Side-chain replacements in a minibinder against a DUF5675 protein

The target was a DUF5675 domain-containing protein from Acetobacteraceae.

Target sequence: MADSVITYTRGNQYIRHIPYDKEGVAKPAAHGLVGTLTIGGYEFQTMERMDGYVHMNGDEDYTPSMMYWHSKYKSFVLNPWLGKDAEATKKKNILFHPASRPHHLEGCVGVGFFDAAGKLEDSKYCFDAIWNLMGGTAGDQTSKLTFLLRVVGQMKAKSACTPFSP

Starting binder: MNRFARYVPKEFESEEEFENFVKVVKEVYEKVKGLSKKEITEESVSRKHFLYLLMGGSAKDFEKYARRKLKKGLFFNGDEFDD

Here is the predicted structure of the unmutated complex.
Amino acid sequence: MADSVITYTRGNQYIRHIPYDKEGVAKPAAHGLVGTLTIGGYEFQTMERMDGYVHMNGDEDYTPSMMYWHSKYKSFVLNPWLGKDAEATKKKNILFHPASRPHHLEGCVGVGFFDAAGKLEDSKYCFDAIWNLMGGTAGDQTSKLTFLLRVVGQMKAKSACTPFSP
Amino acid sequence: MNRFARYVPKEFESEEEFENFVKVVKEVYEKVKGLSKKEITEESVSRKHFLYLLMGGSAKDFEKYARRKLKKGLFFNGDEFDD
């Protein structure tokens, strides 16, 4: 089994989005740190929920991390917590999963490509692509693939970032 | 301004032919999904091509793949996330 390396690099820009409920009332603004995800020389964009959630340690390798089908998200996801320390750190719920706006993420990371309006697009397709790049079989909802996740950079406070300009 | 321009399918003989294909994608999408939930541009179609290649697709078959997905209303699945 060949071990793939996926590198997640945190940037210094953020996305801000104000969601609205069904009654048209604004909810608190949600913020996502913009970054990149690379595998096999291919680069994807990311959005990691800020706003006080627990985050992955930066400048750290997570191995073995696992990629698998997640029924809730109806997508493949990346799970950096698959080791002996997951129980001790309370970080086992941090996932990379599909999203288009920061409020879709509760301490998690979305992967996609931002459009001109700052919406993260093609998120589920990006996970399908990553699954294939890791050697996964299309539509295989039972297998799990291991990889090394390299996280570069620490999570930053919004005040240390500038607004994202797509 | 197309960030994915280097991935434009080679089966199109000109930029004009590709632009016409993008117009067809837009027309079919609007027919299947109703009016405009998403702006469809050369960039967004090229991005689909890039991801199709990464998912193991053959470059020569992209137009056929795209037309099939459009008929099923599946070409823009990533747009199914709600608030």

All structures and outcomes here were computed, so the verdicts reflect predicted interfaces and not measured affinities.

The first variant changed binder Asn20 to Glu, Lys38 to His and Gly78 to Asp. Asn20 had no steady target contact, Lys38 formed a salt bridge with target Glu121, and Gly78 grazed target Tyr125. The calculation favored the variant, which became the running best. His38 hydrogen-bonded to Glu121, Asp78 bonded to the backbone of target Asp122 despite nearby negative charges, and binder Glu80 gained a salt bridge with target Lys124. Better anchoring of the binder's loop may have helped, though no single replacement could be credited.

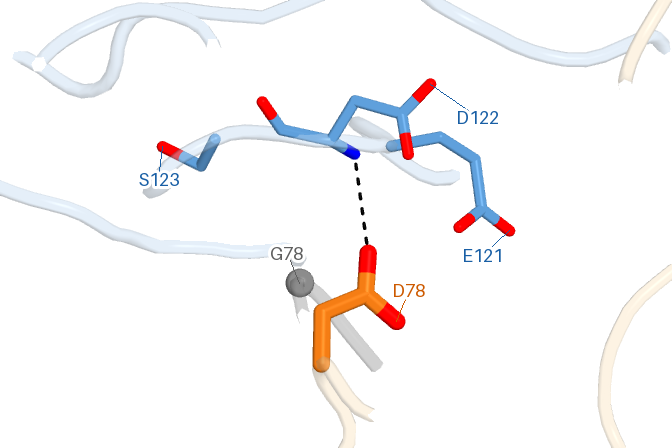
Gly78 to Asp near target Glu121, Asp122 and Ser123, with the old residue gray, the new one orange and the target blue. Each close-up shows one of several predicted models, with close polar atoms joined by dashes; the text counts only contacts that most of the models share.

Next came Lys48 to Asn, Leu54 to Phe and Glu80 to Asp. Lys48 had paired with target Asp122 and lain against target Tyr125, Leu54 had packed against target Tyr42, Phe44, Ala129 and Leu133, and Glu80 had paired with target Lys124. This combination was computed to be strongly unfavorable and was dropped. No reliable pose emerged. Lost charge, added bulk or shorter reach could each have been responsible.

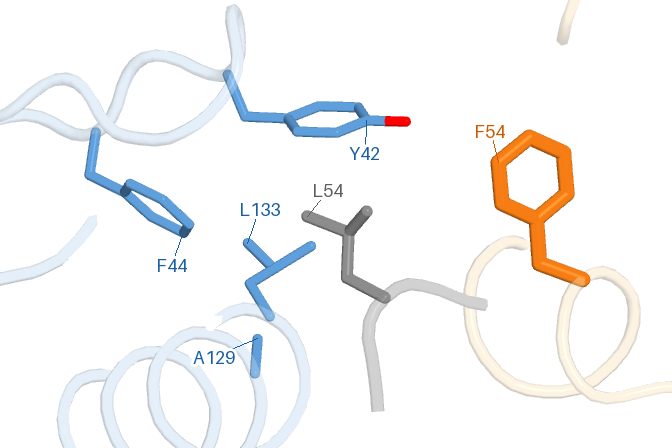
Leu54 to Phe among target Tyr42, Phe44, Ala129 and Leu133.

Leu54 to Val was then tested alone. Besides filling that hydrophobic patch, the leucine had hydrogen-bonded through its backbone to target Asn132. The calculation strongly disfavored the replacement. Valine kept the hydrogen bond and most of the packing but missed target Phe44, and the binder shifted, losing contacts with target Tyr125. The shorter, beta-branched side chain probably filled the site poorly.

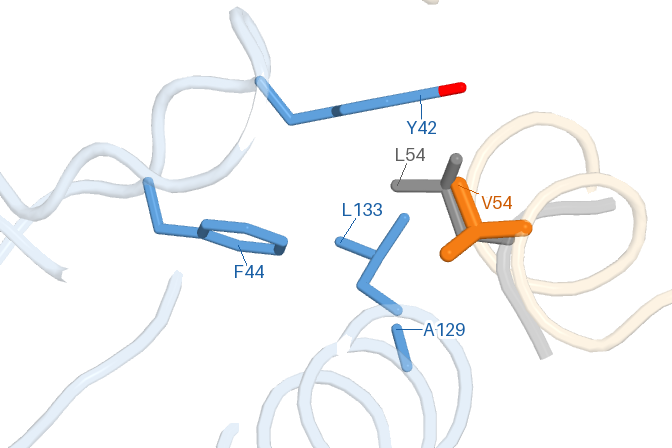
Leu54 to Val beside target Tyr42, Phe44, Ala129 and Leu133.

Another variant changed Leu54 to Tyr, placing a ring and a hydroxyl at the same nonpolar patch. It too was computed to be strongly unfavorable, and the binder's placement became uncertain. Together with the valine and phenylalanine results, this suggested a site that suited leucine's particular length and shape. Leu54 stayed.

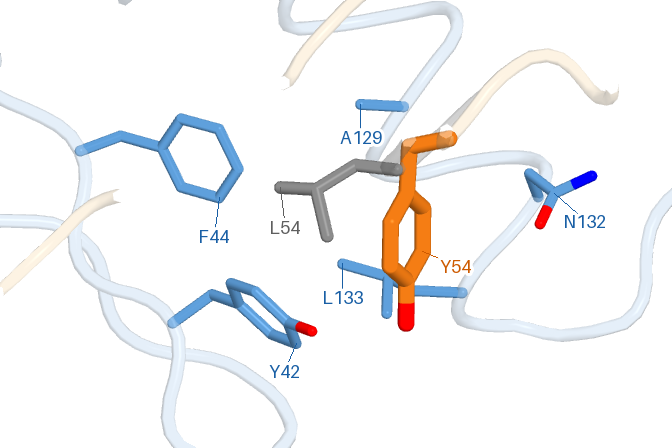
Leu54 to Tyr with target Tyr42, Phe44, Ala129, Asn132 and Leu133.

Arg3 to Asn was combined with Asp82 to Leu and Asp83 to Thr. Arg3 had bonded to the backbone of target Glu43 and rested on target Phe113, while both aspartates had only brushed the target around His104. The calculation disfavored the set, and it was discarded. Asn3 and Thr83 made no steady contacts, Leu82 remained marginal, and binder Phe50 left Phe113. Losing arginine's long reach was a plausible cause, although the tail had changed too.

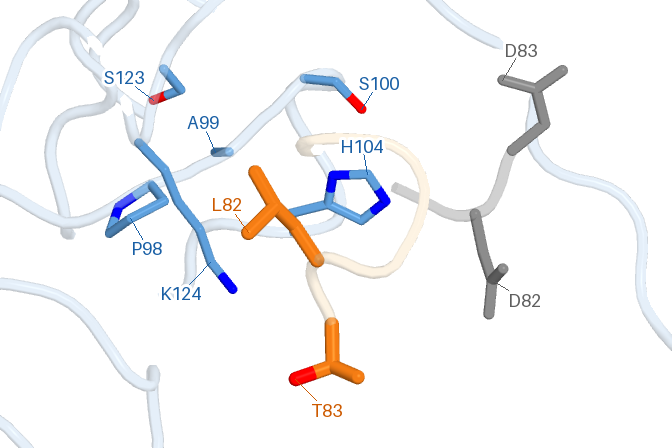
Asp82 to Leu and Asp83 to Thr near target Pro98, Ala99, Ser100 and His104.

The following variant carried Phe50 to His, Phe75 to Tyr and Asp78 to His. Phe50 had packed against target Tyr42 and Phe113, the backbone of Phe75 had bonded to target Tyr125, and Asp78 had bonded to the backbone of target Asp122. The result was computed to be highly unfavorable, leaving the running best unchanged. No dependable pose was found. Polar histidine may have suited the aromatic patch less well than Phe50, but the loop replacements could also have contributed.

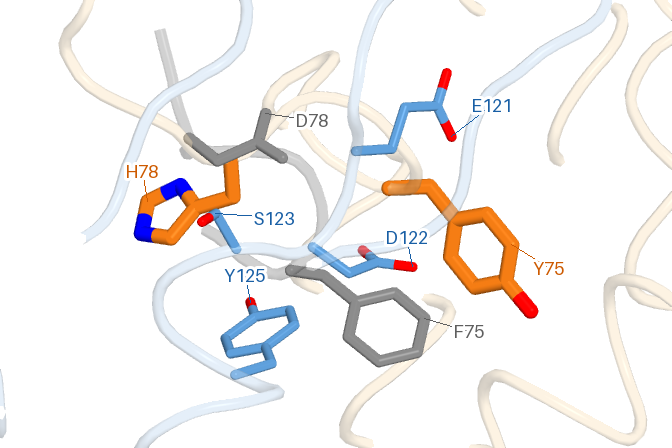
Asp78 to His and Phe75 to Tyr near target Glu121, Asp122, Ser123 and Tyr125.

Arg3 to Asn was tried again, now with Gly56 to Tyr and Asp83 to Leu. Arg3 had contacted target Glu43 and Phe113, Gly56 had skimmed target Asn132, and Asp83 had lain loosely near target His103 and His104. Strongly disfavored by the calculation, this variant was also set aside. Its pose was too uncertain to interpret, though a bulky ring in place of glycine might have strained the loop after the binder's third helix.

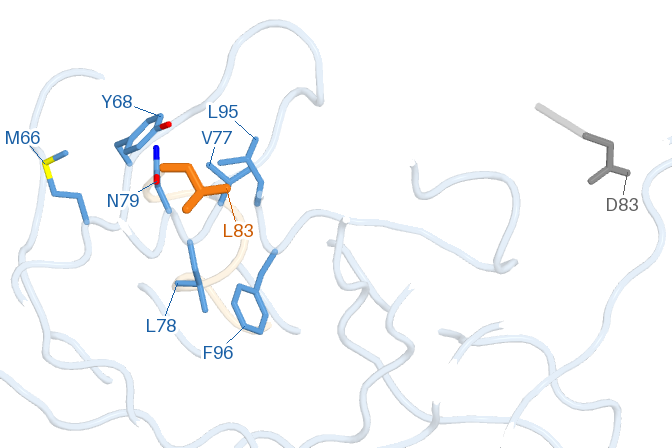
Asp83 to Leu with target Met66, Tyr68, Val77, Leu78, Asn79, Leu95 and Phe96.

Lys48 to Tyr was examined by itself. The lysine had offered its charge to target Asp122 and its aliphatic stem to target Tyr125. The replacement was computed to be strongly unfavorable, so lysine was retained. The model no longer settled on a convincing pose. Like the earlier asparagine, tyrosine could not form the salt bridge, suggesting that positive charge on a flexible chain mattered here.

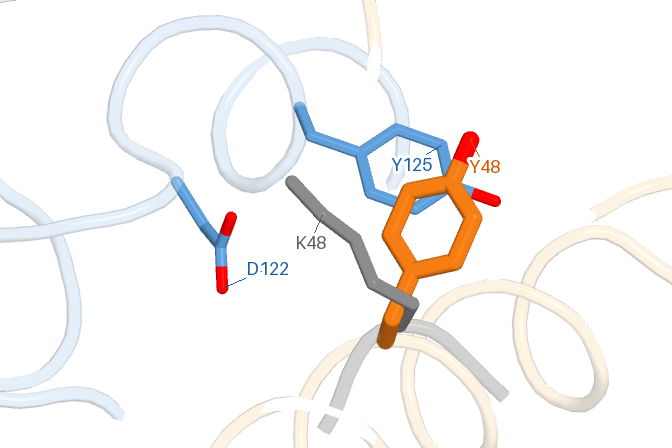
Lys48 to Tyr beside target Asp122 and Tyr125.

In the binder's first helix, Glu11, which had no steady target contact, was changed to Met. The calculation favored this replacement, and it was carried forward. Met11 packed against target Tyr42 and Glu43, although some contacts with target Phe113 and Tyr125 lapsed elsewhere. Methionine probably added nonpolar contact along this strand while removing a negative charge near Glu43.

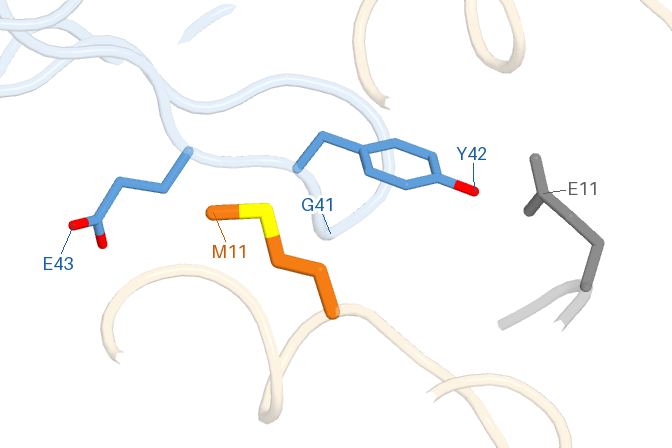
Glu11 to Met alongside target Gly41, Tyr42 and Glu43.

The same helix then received Arg3 to Met, Phe4 to Leu and Met11 to Asn. Arg3 now bonded to the backbone of target Phe114 and lay against target Asp115, Phe4 packed on target Phe113, and Met11 covered target Tyr42 and Glu43. The variant was computed to be unfavorable and was not kept. Asn11 still touched Tyr42 and bonded to the Glu43 backbone, but Met3 and Leu4 had no steady partners, which may have loosened the start of the helix.

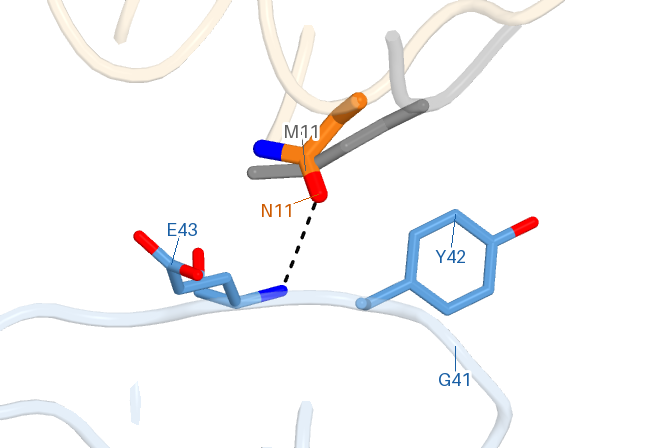
Met11 to Asn next to target Gly41, Tyr42 and Glu43.

Lys10 to Ile, Asp78 to Asn and Glu80 to Asp were made together. In the running best, these residues formed salt bridges with target Glu43, Lys119 and Lys124, respectively. The calculation strongly disfavored the combination, which was abandoned. None of the new residues held a steady contact, and binder Phe4 came away from target Phe113. The lost charge pairs were the likely cause. Asp80 kept its charge but was apparently too short to pair.

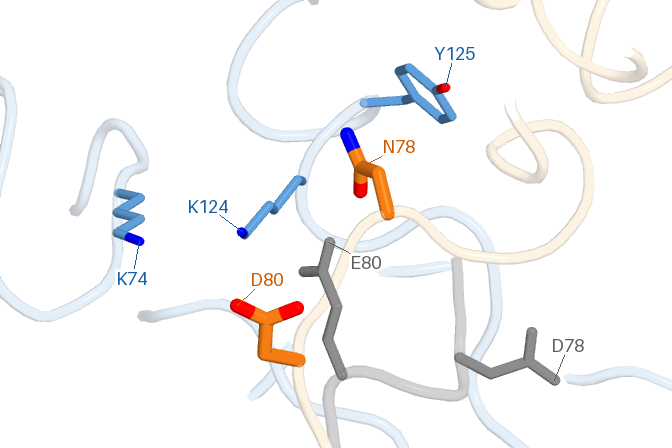
Asp78 to Asn and Glu80 to Asp near target Lys74, Lys124 and Tyr125.

Another set comprised Arg3 to Tyr, Tyr7 to Phe and Asn77 to Tyr. Arg3 had contacted target Phe114 and Asp115, Tyr7 had hydrogen-bonded to target Glu43 while packing on it and on target Gln45 and Phe113, and Asn77 had grazed target Lys124 and Tyr125. This was computed to be unfavorable, and the running best stood. Tyr3 turned to Glu43 and Gln45, and Tyr77 found no partner. Phe7 kept some packing but lacked the hydroxyl for hydrogen bonding, a loss that Tyr3 perhaps could not offset.

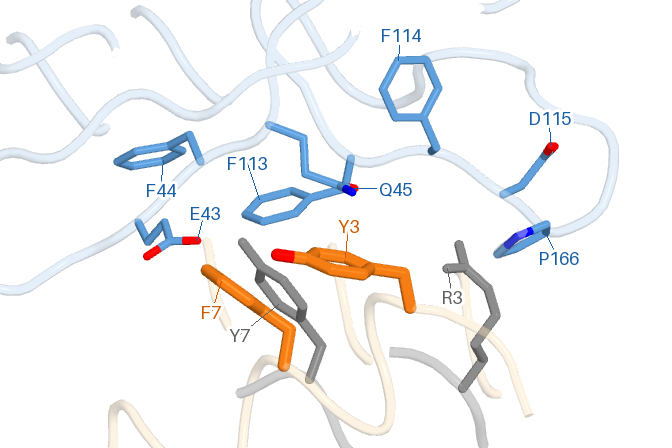
Tyr7 to Phe and Arg3 to Tyr with target Glu43, Gln45, Phe113, Phe114 and Asp115.

Lys48 to Met was accompanied by Leu51 to Ile and Asp82 to Thr. Lys48 had engaged target Asp122 and Tyr125, Leu51 had nestled among both of these and target Phe113 and Cys126, and the Asp82 backbone had bonded to target His104. The calculation strongly disfavored the variant, and it was dropped. Ile51 kept leucine's partners, and binder Asp83 gained hydrogen bonds as Thr82 lost its own, but Met48 made no steady contact. This again pointed to lysine's charge, without isolating it.

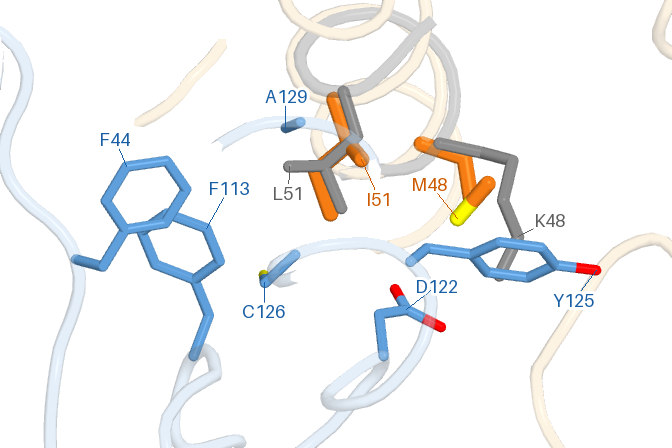
Leu51 to Ile and Lys48 to Met among target Phe113, Asp122, Tyr125 and Cys126.

Val8 to Ile, Gly34 to Asn and Leu74 to Lys followed. Only Leu74 had steadily contacted the target, through a backbone hydrogen bond to its Tyr125. The variant was computed to be favorable and became the running best. Lys74 kept that bond, while Ile8 and Asn34 made no steady contact. Binder Arg47 gained packing on target Asp122, and binder Phe50 left target Tyr42. These small shifts did not explain the result.

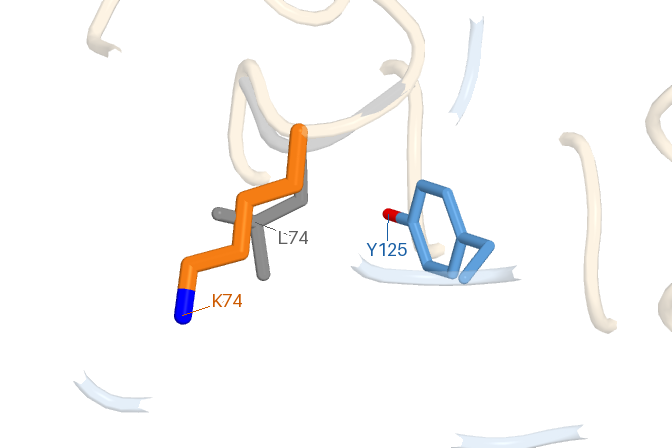
Leu74 to Lys beside target Tyr125.

Phe4 to Val was joined with Leu51 to Glu and Asp83 to Asn. Phe4 and Leu51 had both packed on target Phe113, with Leu51 also touching target Asp122, Tyr125 and Cys126, while Asp83 had brushed target His103 and His104. The calculation strongly disfavored this variant, and no reliable pose remained. Burying a carboxylate beside Asp122 would probably be costly, and valine offered less surface to Phe113.

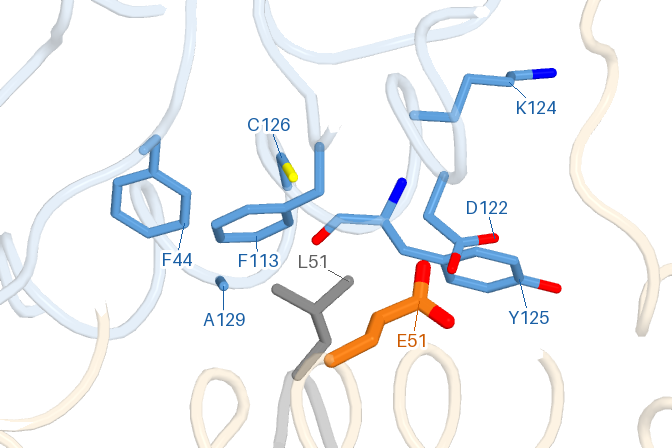
Leu51 to Glu among target Phe44, Phe113, Asp122, Tyr125 and Cys126.

The best design overall, strongly favored by the calculation over the start, therefore carried Val8 to Ile, Glu11 to Met, Asn20 to Glu, Gly34 to Asn, Lys38 to His, Leu74 to Lys and Gly78 to Asp.

Final binder: MNRFARYIPKMFESEEEFEEFVKVVKEVYEKVKNLSKHEITEESVSRKHFLYLLMGGSAKDFEKYARRKLKKGKFFNDDEFDD

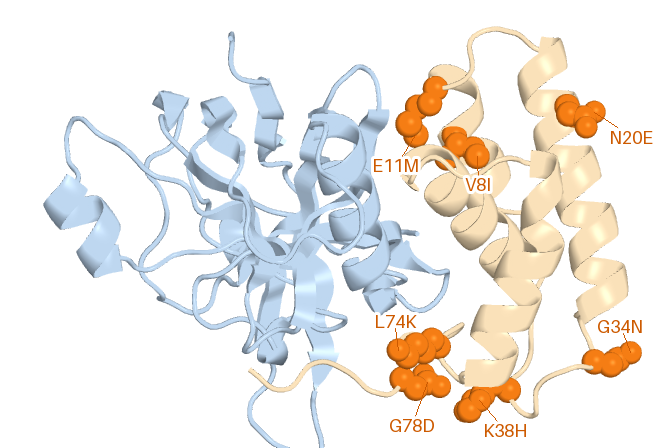
The final complex, with the target pale blue, the binder pale orange and side chains that differ from the start as orange spheres.

The predictions favored a binder that covered the target's hydrophobic surface around Tyr42, Phe44, Phe113, Cys126 and Ala129 with Phe4, Met11, Phe50, Leu51 and Leu54. Around this core, they favored complementary polar groups: binder Arg47 and Lys48 at target Asp122, binder Tyr7 and Lys10 at target Glu43, binder Arg3 at the target Phe114 backbone, and binder Asp78 at target Lys119. Single replacements gave the firmest support to leucine at 54, lysine at 48 and methionine at 11. The calculations argued against shortening Leu54 or making it aromatic, and against uncharged residues at 48. Less directly, they argued against polar side chains in the core and the removal of salt bridges at its rim.